# Fitting a nanobody to the helical surface of HpaA

The site on HpaA, a 4-hydroxyphenylacetate catabolism regulatory protein from Flavobacteriaceae, mixes aromatic rings with lysines, arginines and the exposed backbone of a chain end. A binder has to cover the greasy parts without stranding the charged and polar groups beside them. All structures and effects described here came from computational prediction, not measurement, and real binding may differ.

Target sequence: MNIPFFDLKPNNIQLLKPIFENLIEESKLNDNLGEKSIVSGVNYLLLHLTRMANDLKKNIKPKPTTTLEFSKLVGTTISQNLTVKDYADQLHLTVEKLNELCKENYGQNPKNIILEKKITEAKRLLYFTDLSIKEIAFQLGFEDSSYFSRIFKLKTNLSPSDFKSTR

Starting nanobody (VHH): QVQLQESGGGLVQAGGSLRLSCTTSGFYFGLESFSWFRQAPGEEREFVGRIKLYSDSTRYADSVKGRFTISRDNAKNTFYLQMNSLKTEDTAVYYCAALDPIFLDIYWGQGTQVTVSS

Predicted complex (target, then binder):
């Protein structure tokens, strides 16, 4: 199964922006045509995203299925605090082979990929829940909330407290 | 991606007022919120206030409540920080920031210097 994301190029962004701007304007209308317009606009957006994904496949080397499985597995198990070895074992790989595949396909080691996904989850927990910074650090498997805060700031340019203030 | 450009900084006397502007441009998927942050020399960047774009709900840091107001002009794609009753402690580089609604990524402006003299 392919990863459900891709990098947008500047010209792809130029095509998508008017669609989003129109959807935003339609959402401000207080009539029954606004709802139908939003549904139609979302479908049009999905068709454009599908076309862009297909064009990228023509010009981008497909990622191997195993690294896609790793990325998906990390996302669904992020709160279980699994190690690189745990993931390699589940994928029937050695740690060395998993490192090779991640470097070749993502330019990163598996530990960094796991860390990036933890930071993404931390943003969601900070924004949508009332968990304390210490509770979030613990839930995501960080031994030390100070270390969590430093890494979060390195990756996002904000302390967890300051990020939470934007909600 | 969205691009942000601040303007309106400068030198102002304590007790005075100043209005900062932040103009958005470039491509974005909409915004969850828009924020002002500030950073004094040798200090960490600190939250000043934010406005949520679909509700116009605002929130401010305690240090600026009652003195600072965030507003917007959708026709100009511009957000404002009205700063009243300025104190020397308000001296800082002020940054505008936009929060992406899907990935919760933050996009930063370049900053504008505000200096409050006694």
């Amino acid at each position: 199964m392919n990863i459900p994301f891709f990098d947008l190029k500047p010209n792809n962004i130029q095509l998508l922006k008017p669609i989003f701007e129109n959807l935003i304007e339609e959402s401000k209308l207080n009539d029954n045509l606004g709802e139908k317009s939003i549904v139609s606009g979302v479908n049009y957006l999905l068709l454009h995203l599908t076309r862009m994904a297909n064009d990228l496949k023509k010009n981008i080397k497909p990622k191997p299925t195993t690294t896609l499985e790793f990325s998906k597995l990390v996302g669904t198990t992020i709160s279980q605090n699994l190690t690189v070895k745990d993931y390699a074992d589940q994928l029937h790989l050695t740690v060395e082979k998993l490192n090779e595949l991640c470097k070749e396909n993502y330019g990163q080691n598996p530990k960094n990929i796991i860390l990036e996904k933890k930071i993404t989850e931390a943003k969601r927990l900070l924004y949508f829940t009332d968990l304390s910074i210490k509770e979030i650090a613990f839930q995501l498997g960080f031994e030390d909330s100070s270390y969590f805060s430093r890494i979060f700031k390195l990756k996002t340019n904000l302390s967890p407290s300051d990020f939470k203030s934007t909600r | 991606q969205v691009q942000l450009q601040e303007s309106g900084g400068g030198l102002v006397q304590a007790g005075g007022s100043l209005r900062l502007s932040c103009t958005t441009s470039g491509f974005y998927f909409g915004l969850e919120s828009f924020s002002w942050f500030r950073q004094a020399p040798g200090e960490e960047r600190e939250f000043v206030g934010r406005i949520k774009l679909y509700s116009d709900s605002t929130r401010y840091a305690d240090s600026v409540k009652g003195r600072f107001t965030i507003s917007r002009d959708n026709a100009k794609n511009t957000f404002y920080l009205q700063m009243n009753s300025l104190k020397t402690e308000d001296t800082a580089v002020y940054y505008c920031a936009a929060l992406d609604p899907i990935f919760l990524d933050i996009y930063w402006g370049q900053g504008t210097q505000v200096t409050v003299s006694s």

Residues are numbered sequentially along each chain, not by an antibody scheme. Each variant was compared with the reference, the best design up to that point.

In the starting model, the nanobody's CDR3 lay against target Lys123, Arg124, Tyr127 and Phe163. CDR2 met the target's last residues, Ser165 to Arg167, while framework aromatics covered target Leu158.

## The target's chain end and aromatic patch

Variant 1 combined G26A, R50Y, Y54F and F103L, and its predicted affinity was far lower. Binder Arg50 had rested on target Thr166 and hydrogen-bonded to the backbone of Arg167. Tyrosine may have been unable to reproduce that bond, but the variant could not be placed reliably, and no single mutation could be blamed.

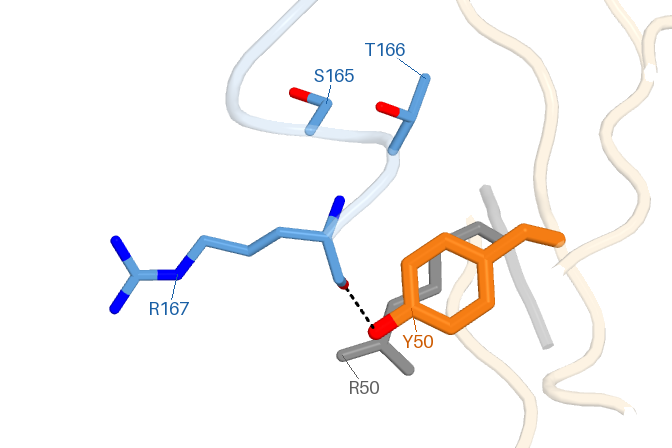
R50Y beside target Ser165, Thr166 and Arg167, with the old side chain gray, the new one orange and target residues blue. Only one of the repeated predictions is pictured each time, with dashes for its possible hydrogen bonds; the discussion ignores those that don't recur across predictions.

Variant 2, with G26R, S33L, S35F and L104I, was predicted to destabilize the complex greatly. Binder Leu104 had contacted target Lys123, Arg124, Tyr127 and Phe163, and both serines had grazed Thr166. Enlarging the serines plausibly crowded the interface, although no dependable model emerged to show it.

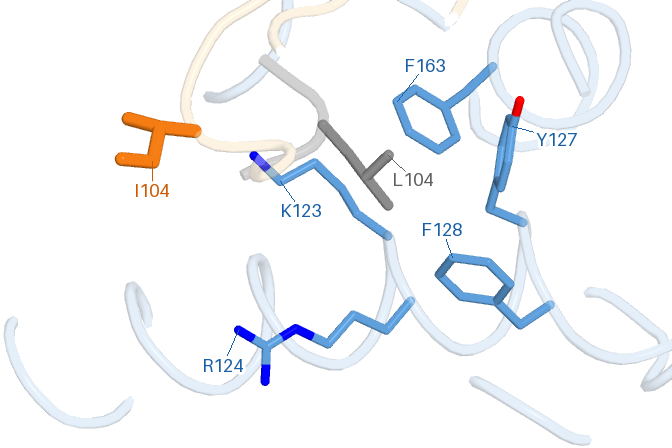
L104I, overlaid on the earlier pose, among target Lys123, Arg124, Tyr127, Phe128 and Phe163.

Y54R and P101I, in variant 3, were predicted to be beneficial, and both entered the reference. Binder Pro101 had made no lasting contact, whereas Ile101 lay against target Tyr127 and Phe128. Arg54 found no steady partner, and the binder shifted. Added hydrophobic cover for the two rings seemed the likelier explanation, though the mutations were not tested separately.

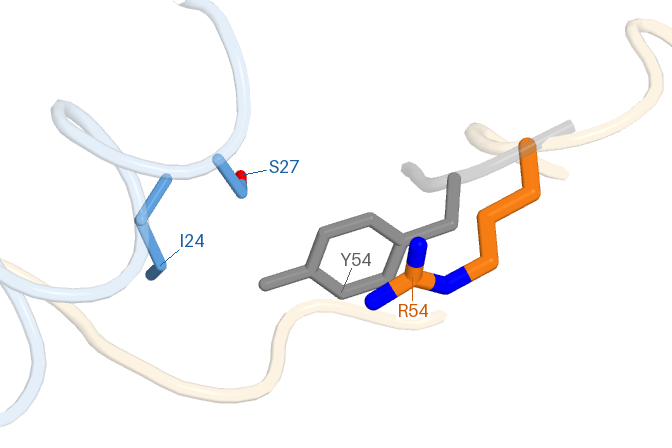
Y54R with target Ile24 and Ser27.

Variant 4 introduced E32D, L99M, L104V and I106L; predicted binding was stronger, making it the reference. Binder Val104 gave up a backbone hydrogen bond to target Lys123 but added Phe128 and Phe163 to its contacts. Met99 reached target Phe163 as well as Tyr127, Asp32 kept the hydrogen bond to Tyr127, and position 106 moved from Leu158 and Phe163 to Thr166. Together, the mutations may have seated CDR3 more snugly on the aromatic patch.

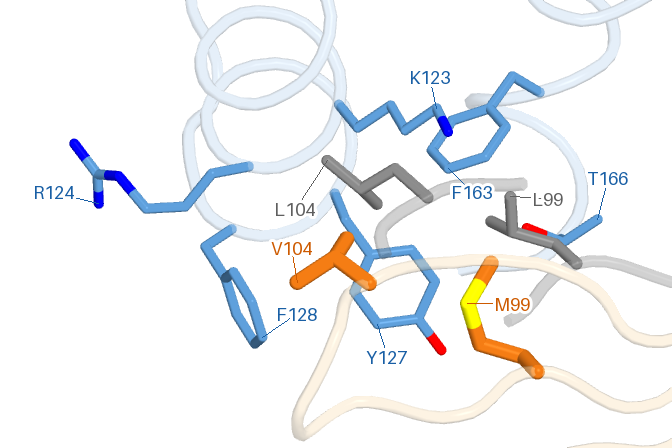
L104V and L99M with target Lys123, Arg124, Tyr127, Phe128, Phe163 and Thr166.

## CDR1, CDR2 and the target's N-terminal region

For variant 5, carrying F29Y, G30A, R50P and L53Q, the predicted effect was negative. Binder Phe29 had nestled among target residues including Ile19, Leu23 and Tyr44, and Leu53 had touched Leu33. Their more polar replacements held neither site. Proline at 50, which has no hydrogen-bond donor, also lost the bond to target Arg167, so several losses could have contributed.

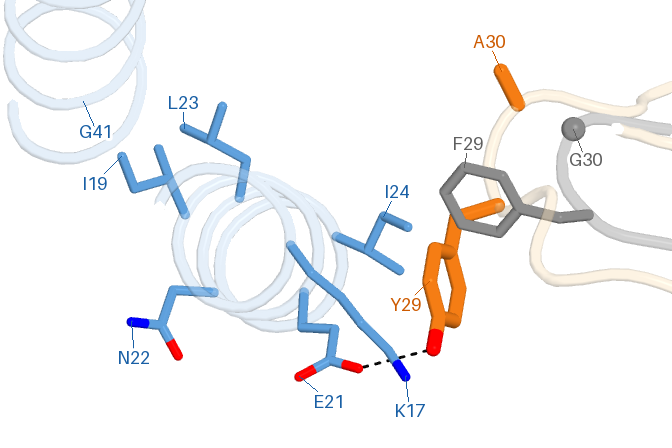
F29Y and G30A near target Ile19, Asn22, Leu23 and Gly41.

Variant 6 carried F27S, Y28L, F29G and L106H and was predicted to be neutral, so the reference stayed. The binder shifted and lost its CDR1 aromatic contacts, while its Ser27 hydrogen-bonded to target Glu21 and its His106 to Thr166. Either the new bonds compensated, or the CDR1 packing was worth less than its extent suggested.

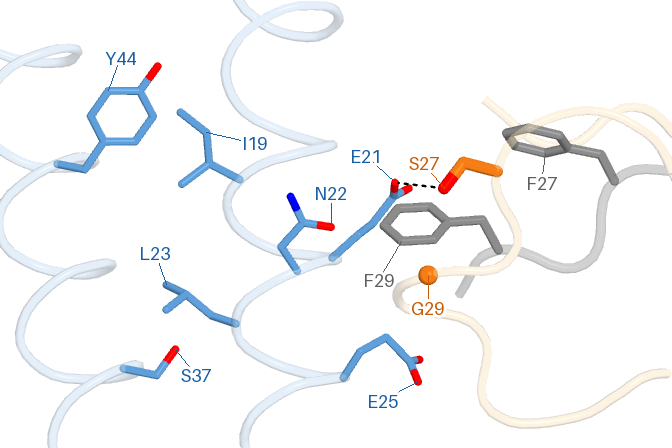
F29G and F27S near target Ile19, Glu21, Leu23, Glu25 and Tyr44.

With Y28P, F29H, D32I and S33G, variant 7 had weaker predicted binding. Binder Ile32 still touched target Tyr127 but could not hydrogen-bond to it, and positions 28 and 29 disengaged as the pose moved. Since variant 6 had tolerated similar CDR1 losses, the missing bond to Tyr127 was a reasonable suspect.

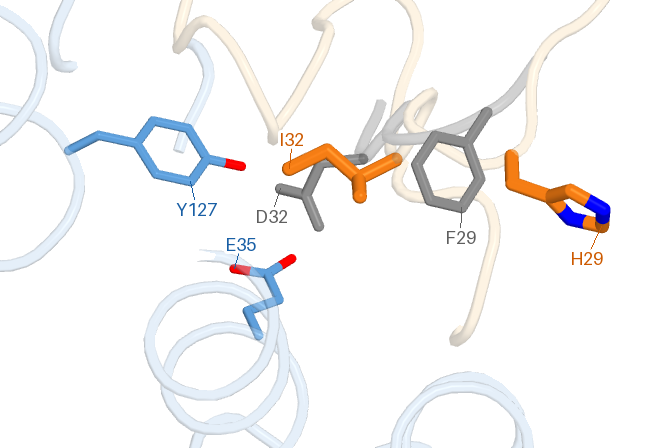
F29H and D32I with target Glu35 and Tyr127, the old binder overlaid on the new pose.

R50F and R54H gave variant 8 much lower predicted affinity. Binder Phe50 lay against target Thr166 and Arg167 without the backbone hydrogen bond. His54 lost the salt bridge that Arg54 had by then formed with target Glu26, and CDR1 contacts fell away as the binder moved. Ring packing apparently could not replace the arginines' polar interactions.

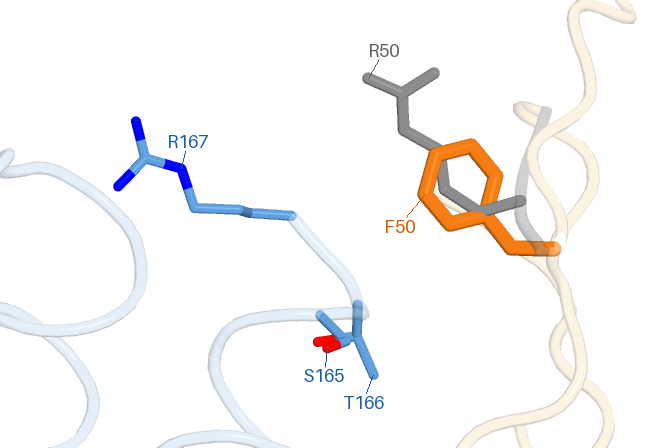
R50F beside target Ser165, Thr166 and Arg167.

## CDR3 and the surface around target Lys123

Variant 9 paired F103L with D105Y and was predicted to be strongly deleterious. Binder Phe103 had only brushed target Tyr44, whereas Asp105 had formed a salt bridge with Lys123. Removing that charge pair was the more plausible cause, though the variant's placement was too uncertain to inspect.

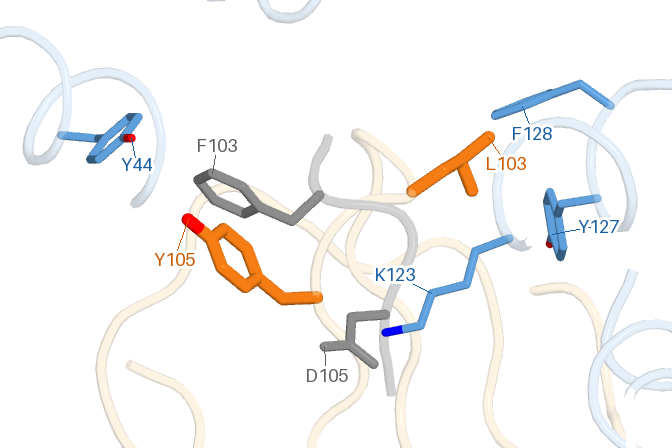
F103L and D105Y, overlaid on the earlier pose, with target Tyr44, Lys123, Tyr127 and Phe128.

F27S and F103I, in variant 10, were predicted to stabilize the complex and were carried forward. Neither new side chain made substantial contact. Binder Asp105 now packed against target Lys123 in addition to pairing with its charge, while some CDR1 and CDR2 packing disappeared. These contacts did not clearly explain the gain.

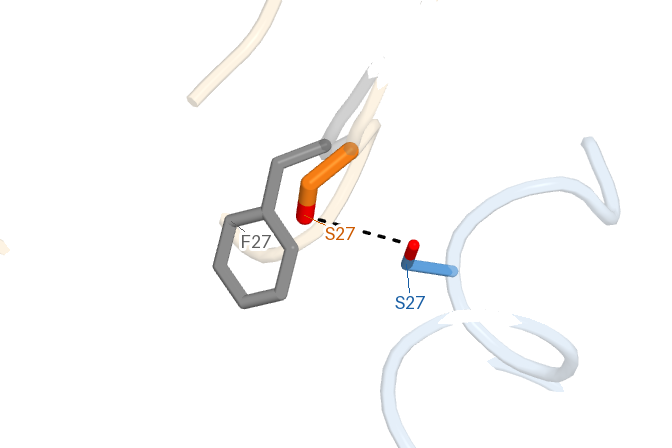
Binder mutation F27S near the target's own Ser27, the old binder overlaid on the new pose.

Variant 11 brought Y28S and V104W, and predicted binding was far weaker. Binder Tyr28 had hardly been engaged. Trp104 kept most of valine's partners and gained a backbone hydrogen bond, but lost target Phe163, and the neighboring Asp105 lost its salt bridge to Lys123. The bulky indole probably disturbed how the loop sat.

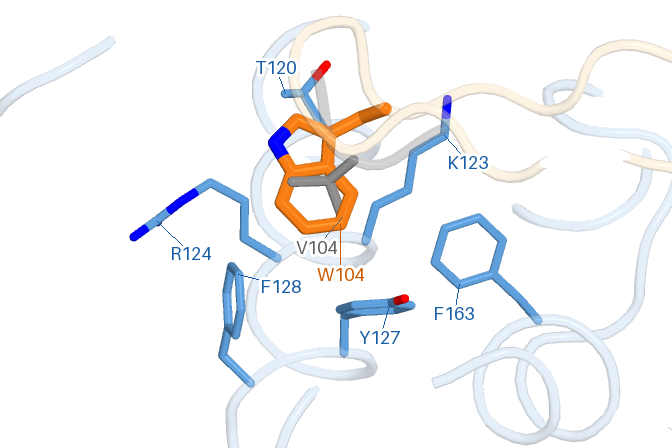
V104W among target Thr120, Lys123, Arg124, Tyr127, Phe128 and Phe163.

The predicted effect of R54Y and V104Y, in variant 12, was strongly negative. In a shifted pose, binder Tyr104 missed target Tyr127 and Phe163. Position 54 traded a salt bridge, by now with target Glu35, for contact with Ile24. That exchange may have mattered too, but both this variant and the previous one suggested that large rings fitted poorly at 104.

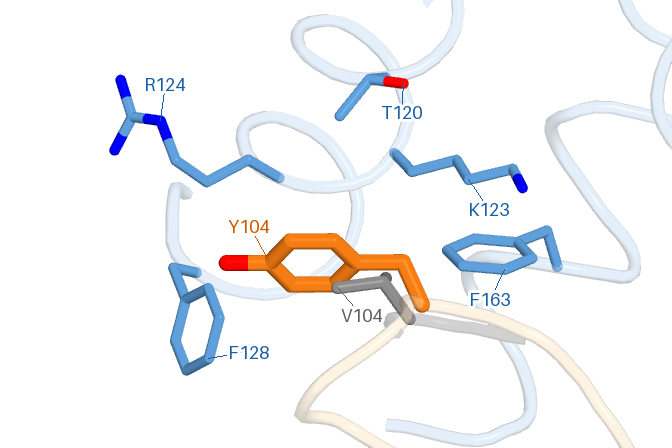
V104Y with target Thr120, Lys123, Arg124, Phe128 and Phe163, the old binder overlaid on the new pose.

## Polar groups around the aromatic patch

Variant 13 combined R50D and D105I, and predicted affinity fell sharply. The mutations removed the side chains that had bonded to the backbone of target Arg167 and paired with Lys123. No trustworthy pose resulted, consistent with the loss of two polar anchors at once.

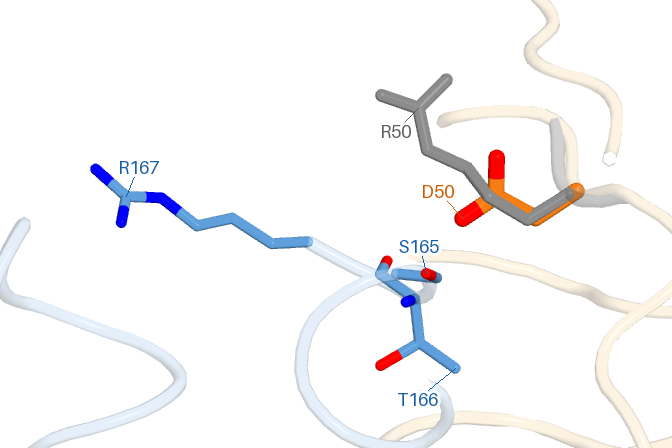
R50D, overlaid on the earlier pose, beside target Ser165, Thr166 and Arg167.

S27F, R54E, I101V and D105E were together predicted to be deleterious in variant 14. Binder Val101 still touched target Tyr127 and Phe128, and Glu105 kept the salt bridge to Lys123, though not the packing. Glu54 lost the pairing with target Glu35, as expected of a charge reversal. That loss or a looser CDR3 fit could have been responsible.

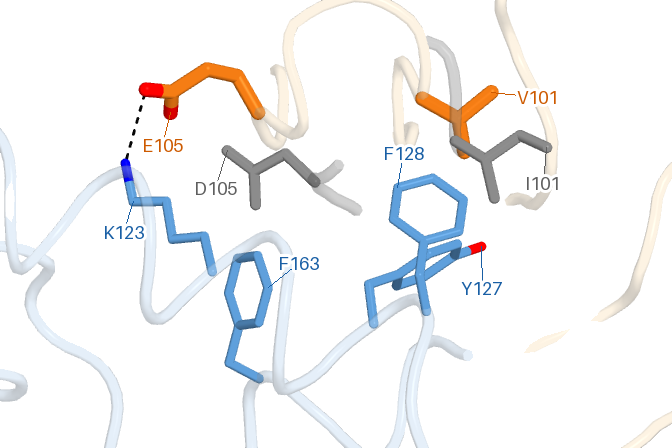
I101V and D105E with target Lys123, Tyr127, Phe128 and Phe163.

Variant 15, with S27T, K52R, R59G and V104I, was predicted to destabilize the complex. Binder Arg52 put a positive charge near target Arg167, and Gly59 gave up hydrogen bonds to the backbone of Ser165 and Arg167. Ile104 lost target Tyr127 as the pose shifted. Any of these might have carried a cost.

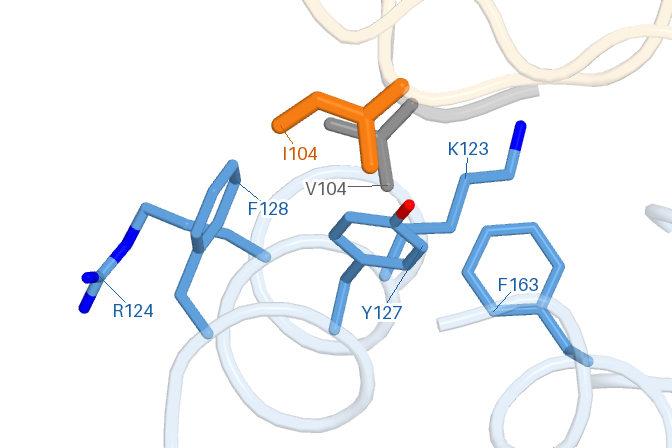
V104I with target Lys123, Arg124, Tyr127, Phe128 and Phe163, the old binder overlaid on the new pose.

F29Y and V104D lowered the predicted affinity of variant 16. Binder Tyr29 lost the contacts that phenylalanine had made with target Ile38 and Val42, and Asp104 retained only Arg124. Despite the basic residues nearby, a carboxylate seemed ill suited to a spot lined with aromatic rings.

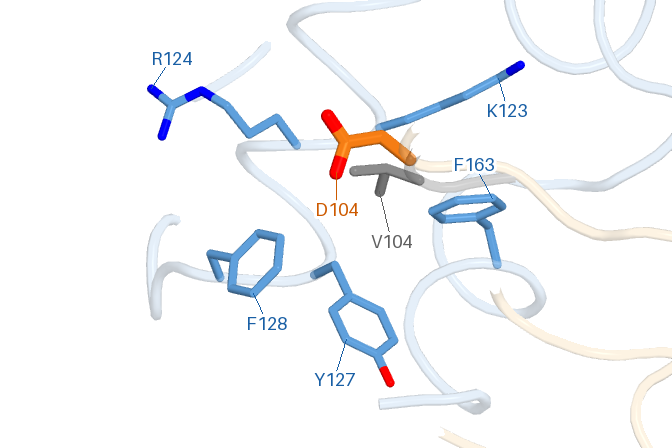
V104D among target Lys123, Arg124, Tyr127, Phe128 and Phe163.

## The interface as a whole

The best design was variant 10, with far stronger predicted binding than the start and a confidently modelled interface. It carried F27S, E32D, Y54R, L99M, P101I, F103I, L104V and I106L.

Final sequence: QVQLQESGGGLVQAGGSLRLSCTTSGSYFGLDSFSWFRQAPGEEREFVGRIKLRSDSTRYADSVKGRFTISRDNAKNTFYLQMNSLKTEDTAVYYCAAMDIIIVDLYWGQGTQVTVSS

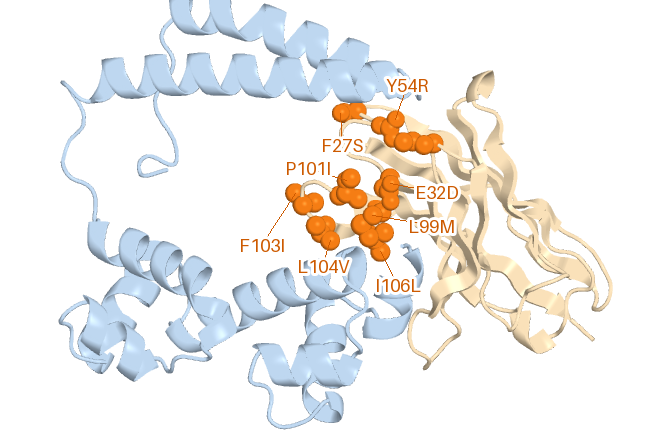
The final complex, with the target pale blue, the binder pale orange and side chains that differ from the start as orange spheres.

The predictions favored nonaromatic hydrophobic side chains over target Tyr127, Phe128 and Phe163, supplied by binder Met99, Ile101 and a compact Val104. Around that core they favored specific polar partners: binder Asp105 for target Lys123, Asp32 for Tyr127, and Arg50 and Arg59 for the backbone at the target's chain end. Framework Phe37, Phe47 and Trp108 covered the surface around target Leu158 and Thr166 but were never varied. Binder Phe29 and Arg54 changed partners between models, so their contacts were less certain.

Because mutations always came in groups, preferences at single positions remain inferences. The predictions disfavored variants that replaced Arg50, removed the acid at 105 or 32, put a large ring or a charge at 104, or reversed the charge at 54. They favored a close hydrophobic fit that left the surrounding hydrogen bonds and salt bridges intact.